User: The target is a PqqD family protein from the Bacteroidota/Chlorobiota group.

Target sequence: MMMRQFEVPGYAAVSDTGFVFLGNTGETFNMNELAKEIYEQFKLHKNTDDIFNYVLENYEVDRQTFERDFDDFINRLLSFGLVKEL

Starting nanobody, numbered sequentially: EVQLVESGGGLVQPGGSLRLSCVGSGRIDSIVGMGWYRQAPGQEPEFLARIPSKRRKKYADSVKGRFTISRDLAKSTVYLQMDYLKPEDTAVYYCNAFLSDLFSEAWGQGTQVTVSS

This is the structural model for those sequences.
């Protein structure tokens, strides 16, 4: 059973509109409403399986397409230092 | 690409009602939720209501009990029923959709609602 876990570093901040400012690098990007919900799950220390199931239970998404998009999202978060893999 | 077009705005007297519509087109299969915002001149945009594909509706406190959001997935249309309108509800109303790719949103052009006697 493959599970990945992440934590959100203390210097990352997400605004109510999904605007993300990286205090350590000064970089920014935006998350849509679904992305913001996913990011909150990382703050709650949910693993990737829990988050994936949360999205499938609450949103009507194509499973295969979302799996790819979720992996891309995680990789982007890692590259910007918005999460750290545990 | 997703395009959104709002309609149903107009001039209404205080206490009146309006129903806004927002029709999506394009890659509508990627839409995972829709919502409504409004912006009065010189103010920041205000969230009003959101309807995810499977989750319960969410409303801003300022409109709860007066506004109702609903969605027709077959037509990719979202509605905002606005009752007991007040002059303070005067604004441009925008439809929004968020997509499964986690970064993309679509916004409509806005529709003016004016509440005045």
């Amino acid at each position: 059973m493959m599970m990945r876990q992440f934590e959100v570093p203390g210097y990352a901040a997400v605004s109510d509109t999904g605007f993300v400012f990286l205090g350590n690098t000064g970089e920014t990007f935006n998350m849509n409403e679904l992305a913001k919900e996913i990011y909150e799950q990382f703050k709650l220390h949910k693993n990737t399986d829990d988050i994936f199931n949360y999205v499938l239970e609450n949103y009507e998404v194509d499973r295969q397409t979302f799996e790819r998009d979720f992996d891309d999202f995680i990789n982007r978060l890692l590259s910007f230092g918005l999460v750290k893999e545990l | 690409e997703v395009q959104l077009v709002e309609s149903g705005g107009g001039l209404v007297q205080p206490g009146g009602s309006l129903r806004l519509s927002c029709v999506g087109s394009g890659r509508i299969d990627s839409i995972v939720g829709m919502g409504w915002y409004r912006q009065a001149p010189g103010q920041e945009p205000e969230f009003l209501a959101r309807i995810p594909s499977k989750r319960r509706k969410k409303y801003a406190d300022s409109v709860k009990g007066r506004f109702t959001i609903s969605r027709d997935l077959a037509k990719s249309t979202v509605y905002l029923q606005m009752d007991y309108l007040k002059p303070e509800d005067t604004a441009v109303y925008y439809c929004n959709a968020f997509l499964s790719d986690l970064f993309s949103e679509a916004w409509g052009q806005g529709t003016q609602v004016t509440v005045s006697s």

Model: All structures and outcomes here come from computation, with nothing measured by experiment.

User: Does Val32Leu give the target a stronger predicted partner than the starting design?

Model: No, a weaker one. In the binder's CDR1, valine rests against the target's Tyr59 and Val61. Leucine keeps both and adds Leu34, so the contacts don't explain the loss. Valine stays.

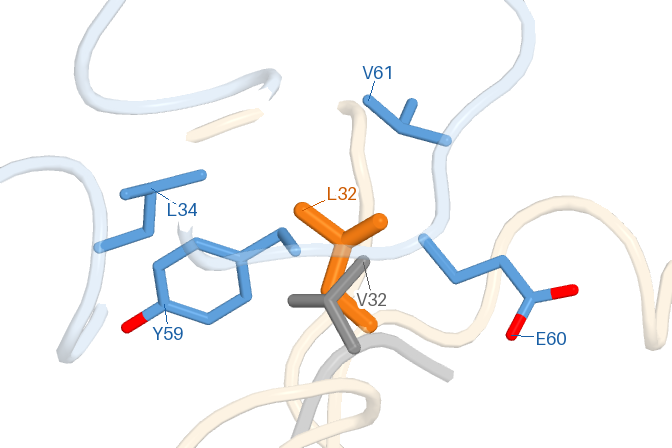
Val32Leu beside the target's Leu34, Tyr59 and Val61, with the old side chain gray, the new one orange and target residues blue. Throughout, dashed lines are the polar contacts of just the one model drawn; only those that persist from model to model count as bonds in the text.

User: Is Pro52Arg bad news for binding?

Model: Yes, predicted binding suffers badly. This CDR2 proline lies against the target's Tyr59. Arginine keeps that contact, hydrogen-bonds to the tyrosine and forms a salt bridge with the target's Glu37, while the binder's Phe103 loses the target's Phe29. The new polar bonds may not repay the cost of confining a flexible, charged chain. Proline stays.

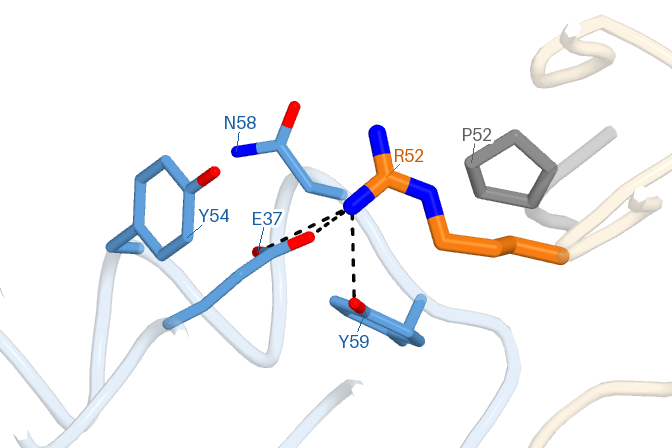
Pro52Arg with the target's Glu37 and Tyr59.

User: Should Phe98Ser be considered a gain-of-binding variant?

Model: No, it loses binding in the model. The CDR3 ring covers the target's Asn32, Glu33, Leu34 and Tyr59. Serine touches Asn32 and hydrogen-bonds to Glu33's backbone, but gives up the other two, and the binder's Arg50 loses its salt bridge to Glu33. Serine is probably too small and polar here, so phenylalanine remains.

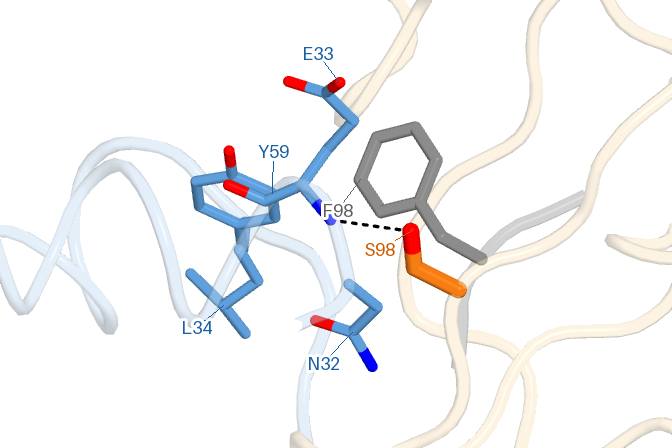
Phe98Ser with the target's Asn32, Glu33, Leu34 and Tyr59.

User: Classify the effect of Leu99His on binding as increased, decreased or unchanged.

Model: Decreased, by prediction. Either CDR3 residue hydrogen-bonds to the target's Asn32 through its backbone. The binder gains an Arg50 salt bridge to the target's Glu37 and an Asp101 backbone bond to Asn32, while its Phe103 leaves the target's Phe29. No clear cause emerges, and leucine stays.

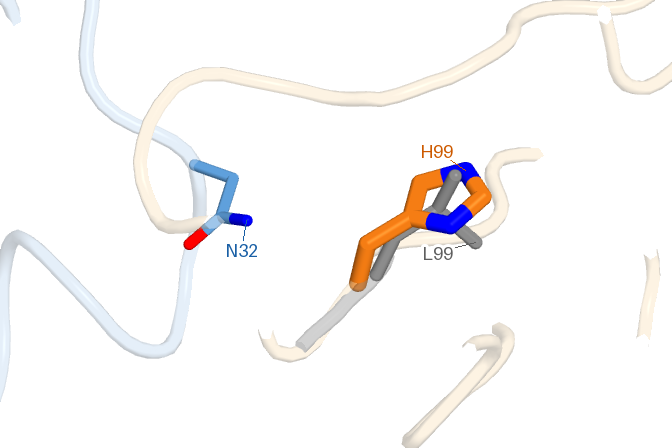
Leu99His next to the target's Asn32.

User: Is Leu102Gly likely to make the binder stickier?

Model: Yes, it is predicted to be stickier, and becomes the running best. Leucine in CDR3 nestles among the target's Leu34, Ala35, Ile38, Phe66 and Phe73. Glycine surrenders all that, keeping only the backbone-to-backbone hydrogen bond with the target's Asn32, and the binder's Phe103 loses the target's Phe29. Lost packing cannot explain a gain, but glycine's flexibility may let the loop settle more comfortably.

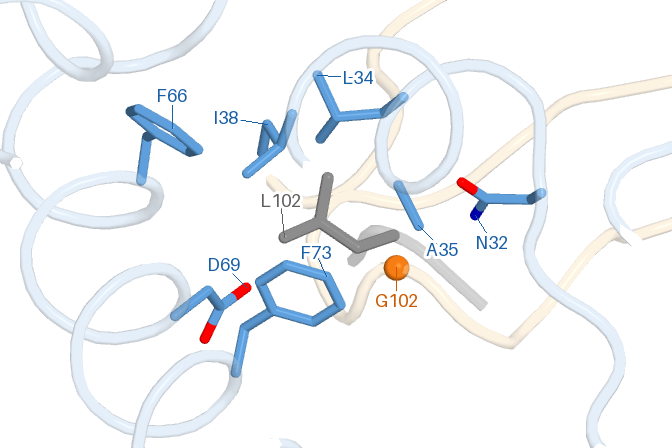
Leu102Gly with the target's Asn32, Leu34, Ala35, Ile38, Phe66 and Phe73.

User: Should I expect Ser53Asn to leave binding intact, or change it?

Model: Expect it to stay about intact. The CDR2 serine only grazes the target's Asn58 and Glu60. Asparagine sits against both and hydrogen-bonds to Asn58's backbone, perhaps merely replacing a bond to water. The running best keeps serine.

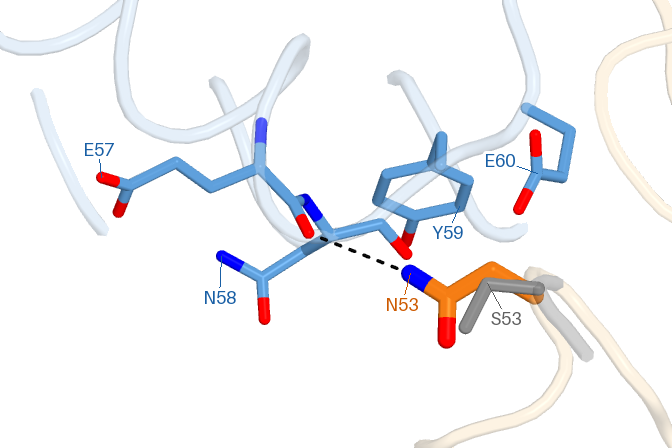
Ser53Asn near the target's Asn58 and Glu60.

User: Does Gly102Arg give the target a stronger partner than the running best?

Model: No, a much weaker one in the model. Glycine's backbone bond to the target's Asn32 disappears, and arginine finds no lasting contact. The binder's Phe103 trades the target's Arg76 for Asn32 and Leu34, and the binder's Asp101 nears the like-charged target Asp69. The bulky side chain seems to displace the loop, so glycine stays.

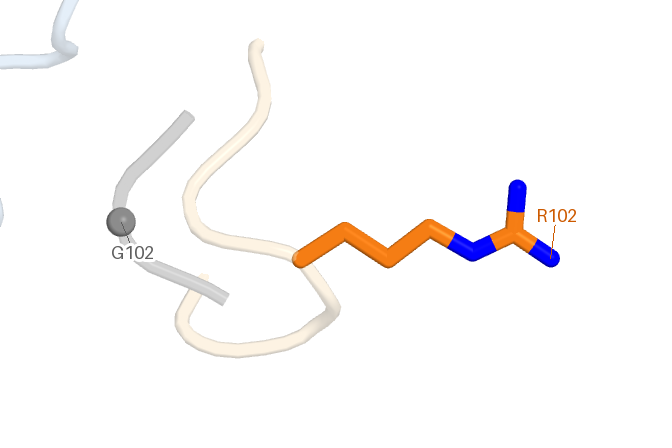
Gly102Arg, with the old binder overlaid on the new pose and no target residue near enough to draw.

User: Is Pro52Phe bad news for binding?

Model: No, good news: predicted binding rises, making this the running best. Phenylalanine keeps proline's contact with the target's Tyr59, adds Glu33 and bonds backbone to backbone with Glu60. The binder's Asp101 gains a salt bridge to the target's Arg76 and its Phe103 reaches Met31, though its Val32 loses Tyr59. A flat, neutral ring appears to suit this surface better than arginine does.

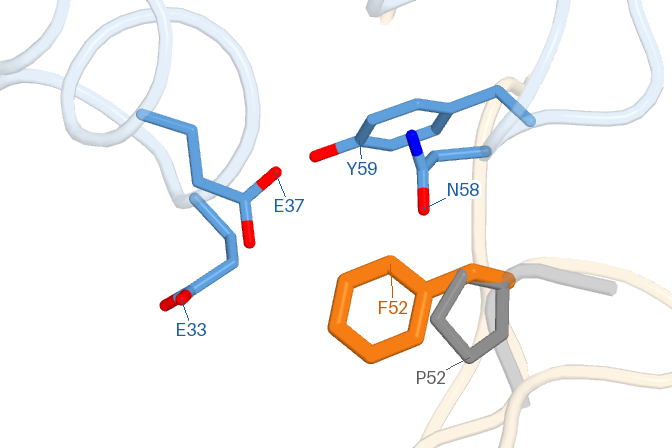
Pro52Phe with the target's Glu33 and Tyr59.

User: Should Gly102Ala count as a gain-of-binding variant?

Model: No, it loses a great deal of predicted binding. Alanine retains the backbone bond to the target's Asn32 and adds Ala35 and Phe73. However, the binder's Asp101 and Phe103 lose the target's Arg76 and Phe80, respectively, and the binder's Asp29 hydrogen-bonds to target Thr65 but nears the like-charged Asp62. With leucine, arginine and alanine all trailing glycine, the loop may favor a shape that any side chain hinders. Glycine stays.

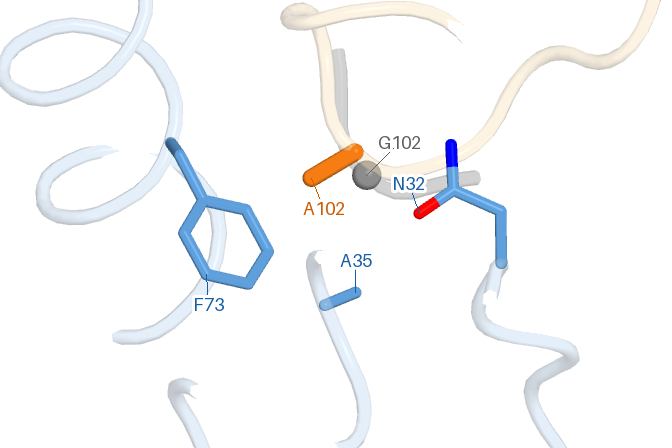
Gly102Ala with the target's Asn32, Ala35 and Phe73.

User: Classify the effect of Asp101Glu on binding.

Model: Sharply decreased, by prediction. This CDR3 residue exchanges its salt bridge with the target's Arg76 for a backbone bond to Asp69, and the pose shifts. The binder's Phe98 comes off the target's Leu34 and Tyr59, while its Arg27 pairs with Asp69 but approaches the positive Arg68. The charge is the same, so the extra length is the likely problem. Aspartate remains.

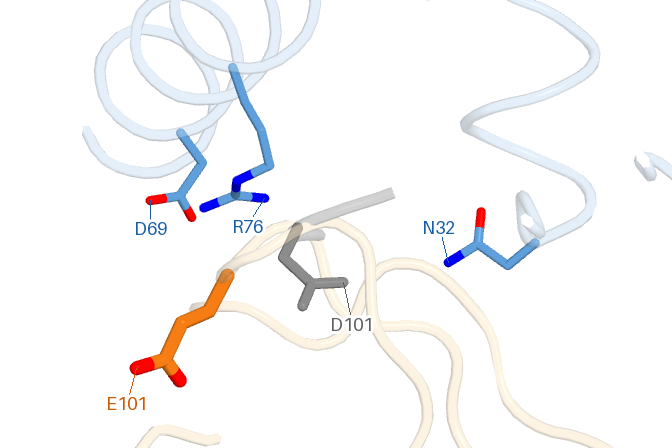
Asp101Glu with the target's Asp69 and Arg76.

User: Is Ser100Thr likely to make the binder stickier?

Model: No, the model makes it less sticky. Both CDR3 residues touch and hydrogen-bond to the target's Asp69, so the contacts leave the decline unexplained. Serine stays.

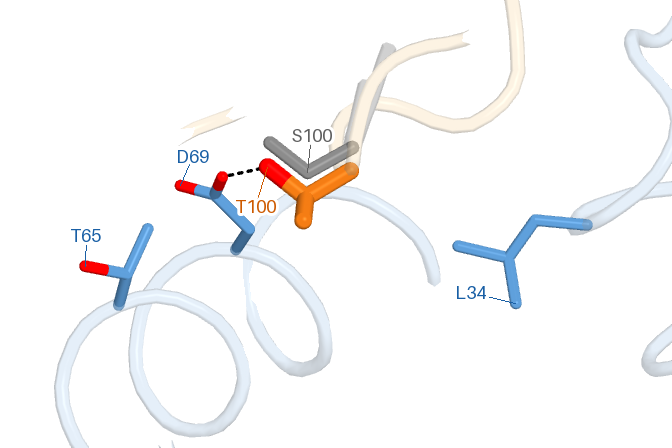
Ser100Thr with the target's Leu34, Thr65 and Asp69.

User: Should I expect Ser104Gln to leave binding intact, or change it?

Model: Expect a change for the worse. Serine and glutamine make the same bond from the CDR3 backbone to the target's Asn32. The longer side chain adds no contact, and why it hurts is unclear. Serine is kept.

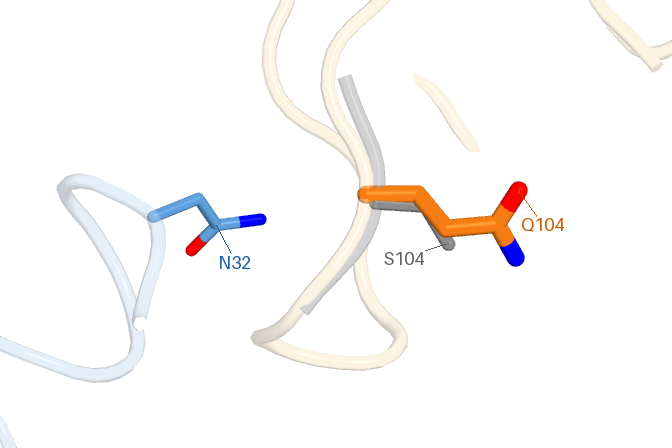
Ser104Gln beside the target's Asn32.

User: Does Val32Tyr give the target a stronger partner than the running best?

Model: Yes, a stronger predicted partner, and it is carried forward. Valine now touches only the target's Leu34 and Val61. Tyrosine extends to Tyr59, Phe66 and Asp69, hydrogen-bonding to the last. The binder's Ser100 loses its own bond to Asp69, its Asp101 loses the bridge to the target's Arg76, and its Phe103 moves from the target's Phe73 to Leu77. A polar-tipped ring plausibly suits this hydrophobic patch with an acidic edge.

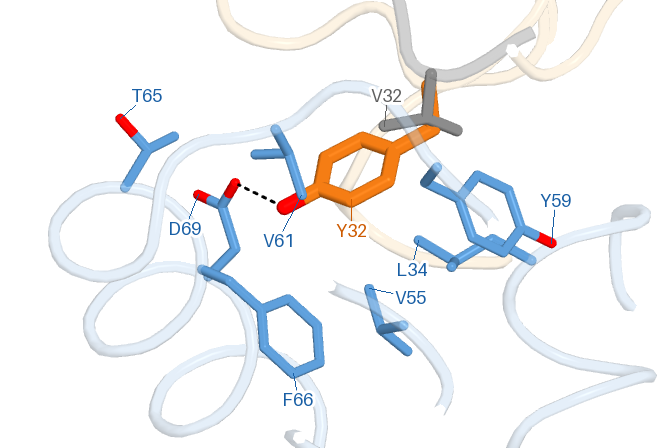
Val32Tyr with the target's Leu34, Tyr59, Val61, Phe66 and Asp69.

User: Is Ser53Ile bad news for binding?

Model: Yes, predicted binding suffers heavily. Serine now lies against the target's Tyr59 and Glu60, whereas isoleucine meets only Val61. The binder's neighboring Lys54 touches Glu60 but loses its backbone bond to it. Since asparagine is tolerated, branching or greasiness may be what disturbs CDR2. Serine stays.

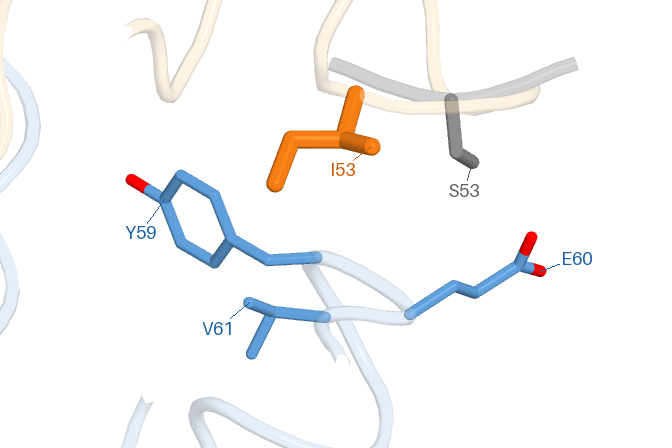
Ser53Ile near the target's Tyr59, Glu60 and Val61, with the old binder overlaid on the new pose.

User: Should Phe98Leu be considered a gain-of-binding variant?

Model: No, predicted binding is about neutral. Leucine keeps the target's Glu33 but lets go of Asn32, Leu34 and Tyr59, while the binder's Phe103 regains the target's Phe73. Given the earlier loss with serine, hydrophobic bulk may matter more than the ring itself. The running best retains phenylalanine.

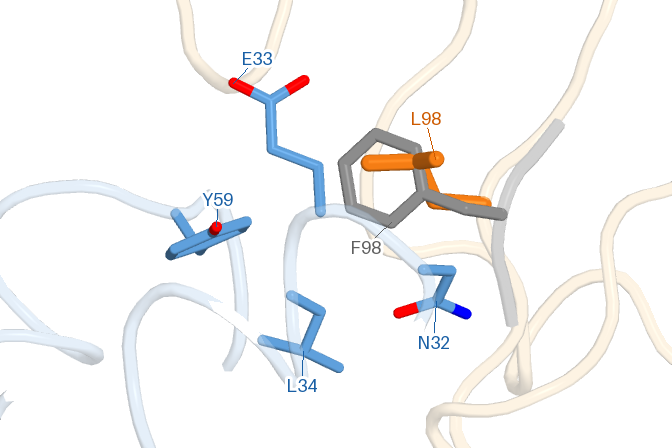
Phe98Leu with the target's Asn32, Glu33, Leu34 and Tyr59.

User: Classify the effect of Tyr32Asn on binding.

Model: Greatly decreased in the model. Asparagine holds only the target's Tyr59, losing Leu34, Val61, Phe66 and the bond to Asp69. The binder's Phe98 also loses Leu34 and Tyr59, and its Phe103 swaps the target's Leu77 for Phe29 and Phe73. A short amide probably cannot fill the patch, so tyrosine stays.

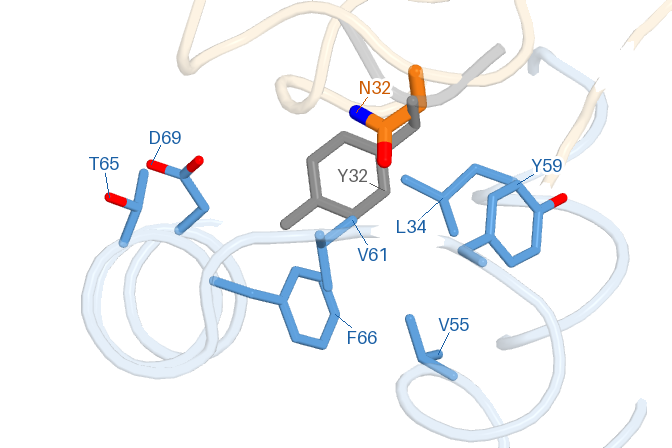
Tyr32Asn with the target's Leu34, Tyr59, Val61, Phe66 and Asp69.

User: Is Tyr32Phe likely to make the binder stickier?

Model: No, it is predicted to be less sticky. Phenylalanine preserves the contacts with the target's Leu34, Tyr59, Val61 and Phe66 and adds Val55, but cannot hydrogen-bond to Asp69. The binder's Ser100 resumes that bond, apparently without making up the difference. This suggests that the hydroxyl contributes, and tyrosine remains.

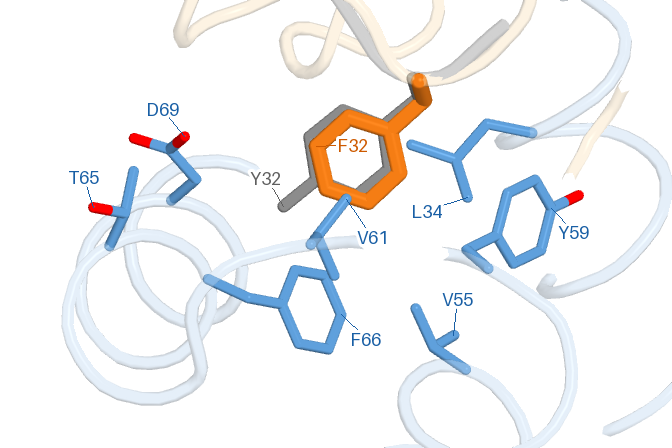
Tyr32Phe with the target's Leu34, Val55, Tyr59, Val61, Phe66 and Asp69.

User: Which candidate is best overall, and what does this target want?

Model: The best carries Val32Tyr+Pro52Phe+Leu102Gly. It is predicted to bind far better than the starting design, with a confidently modelled interface.

Its sequence: EVQLVESGGGLVQPGGSLRLSCVGSGRIDSIYGMGWYRQAPGQEPEFLARIFSKRRKKYADSVKGRFTISRDLAKSTVYLQMDYLKPEDTAVYYCNAFLSDGFSEAWGQGTQVTVSS

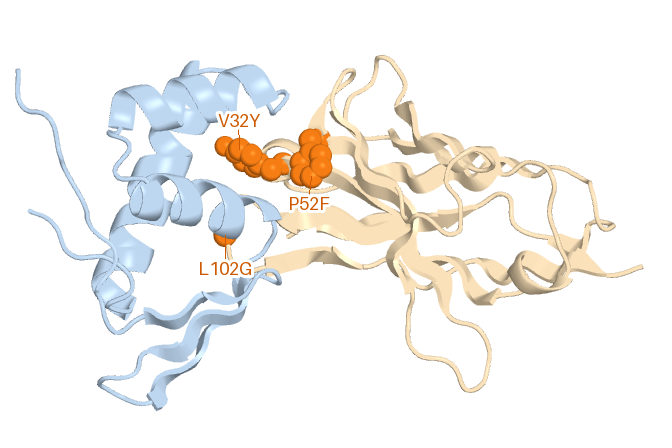
The whole final complex, with the target pale blue, the binder pale orange and the side chains that differ from the start as orange spheres.

The predictions favor tyrosine at binder position 32, covering the target's Leu34, Tyr59, Val61 and Phe66 and bonding to Asp69. They favor phenylalanine at binder position 52, against the target's Glu33 and Tyr59, with phenylalanine or leucine at 98 and serine or asparagine at 53.

In CDR3 they favor glycine at 102, whose backbone joins those of the binder's Leu99 and Ser104 in bonding to the target's Asn32. The binder's Phe103 covers the target's Met31, Arg76, Leu77, Phe80 and Leu82, while its Arg50, Arg56 and framework Arg71 pair with the target's Glu33, Glu37 and Glu60, respectively, though no edit tests these four directly.

On the binder, the predictions argue against a side chain at 102, enlarging Ser100, Asp101 or Ser104, histidine at 99, arginine at 52, isoleucine at 53, and small polar residues at 32 or 98. Extra contacts alone are a poor guide to predicted binding here, and what an edit does to the surrounding loop seems to matter as much.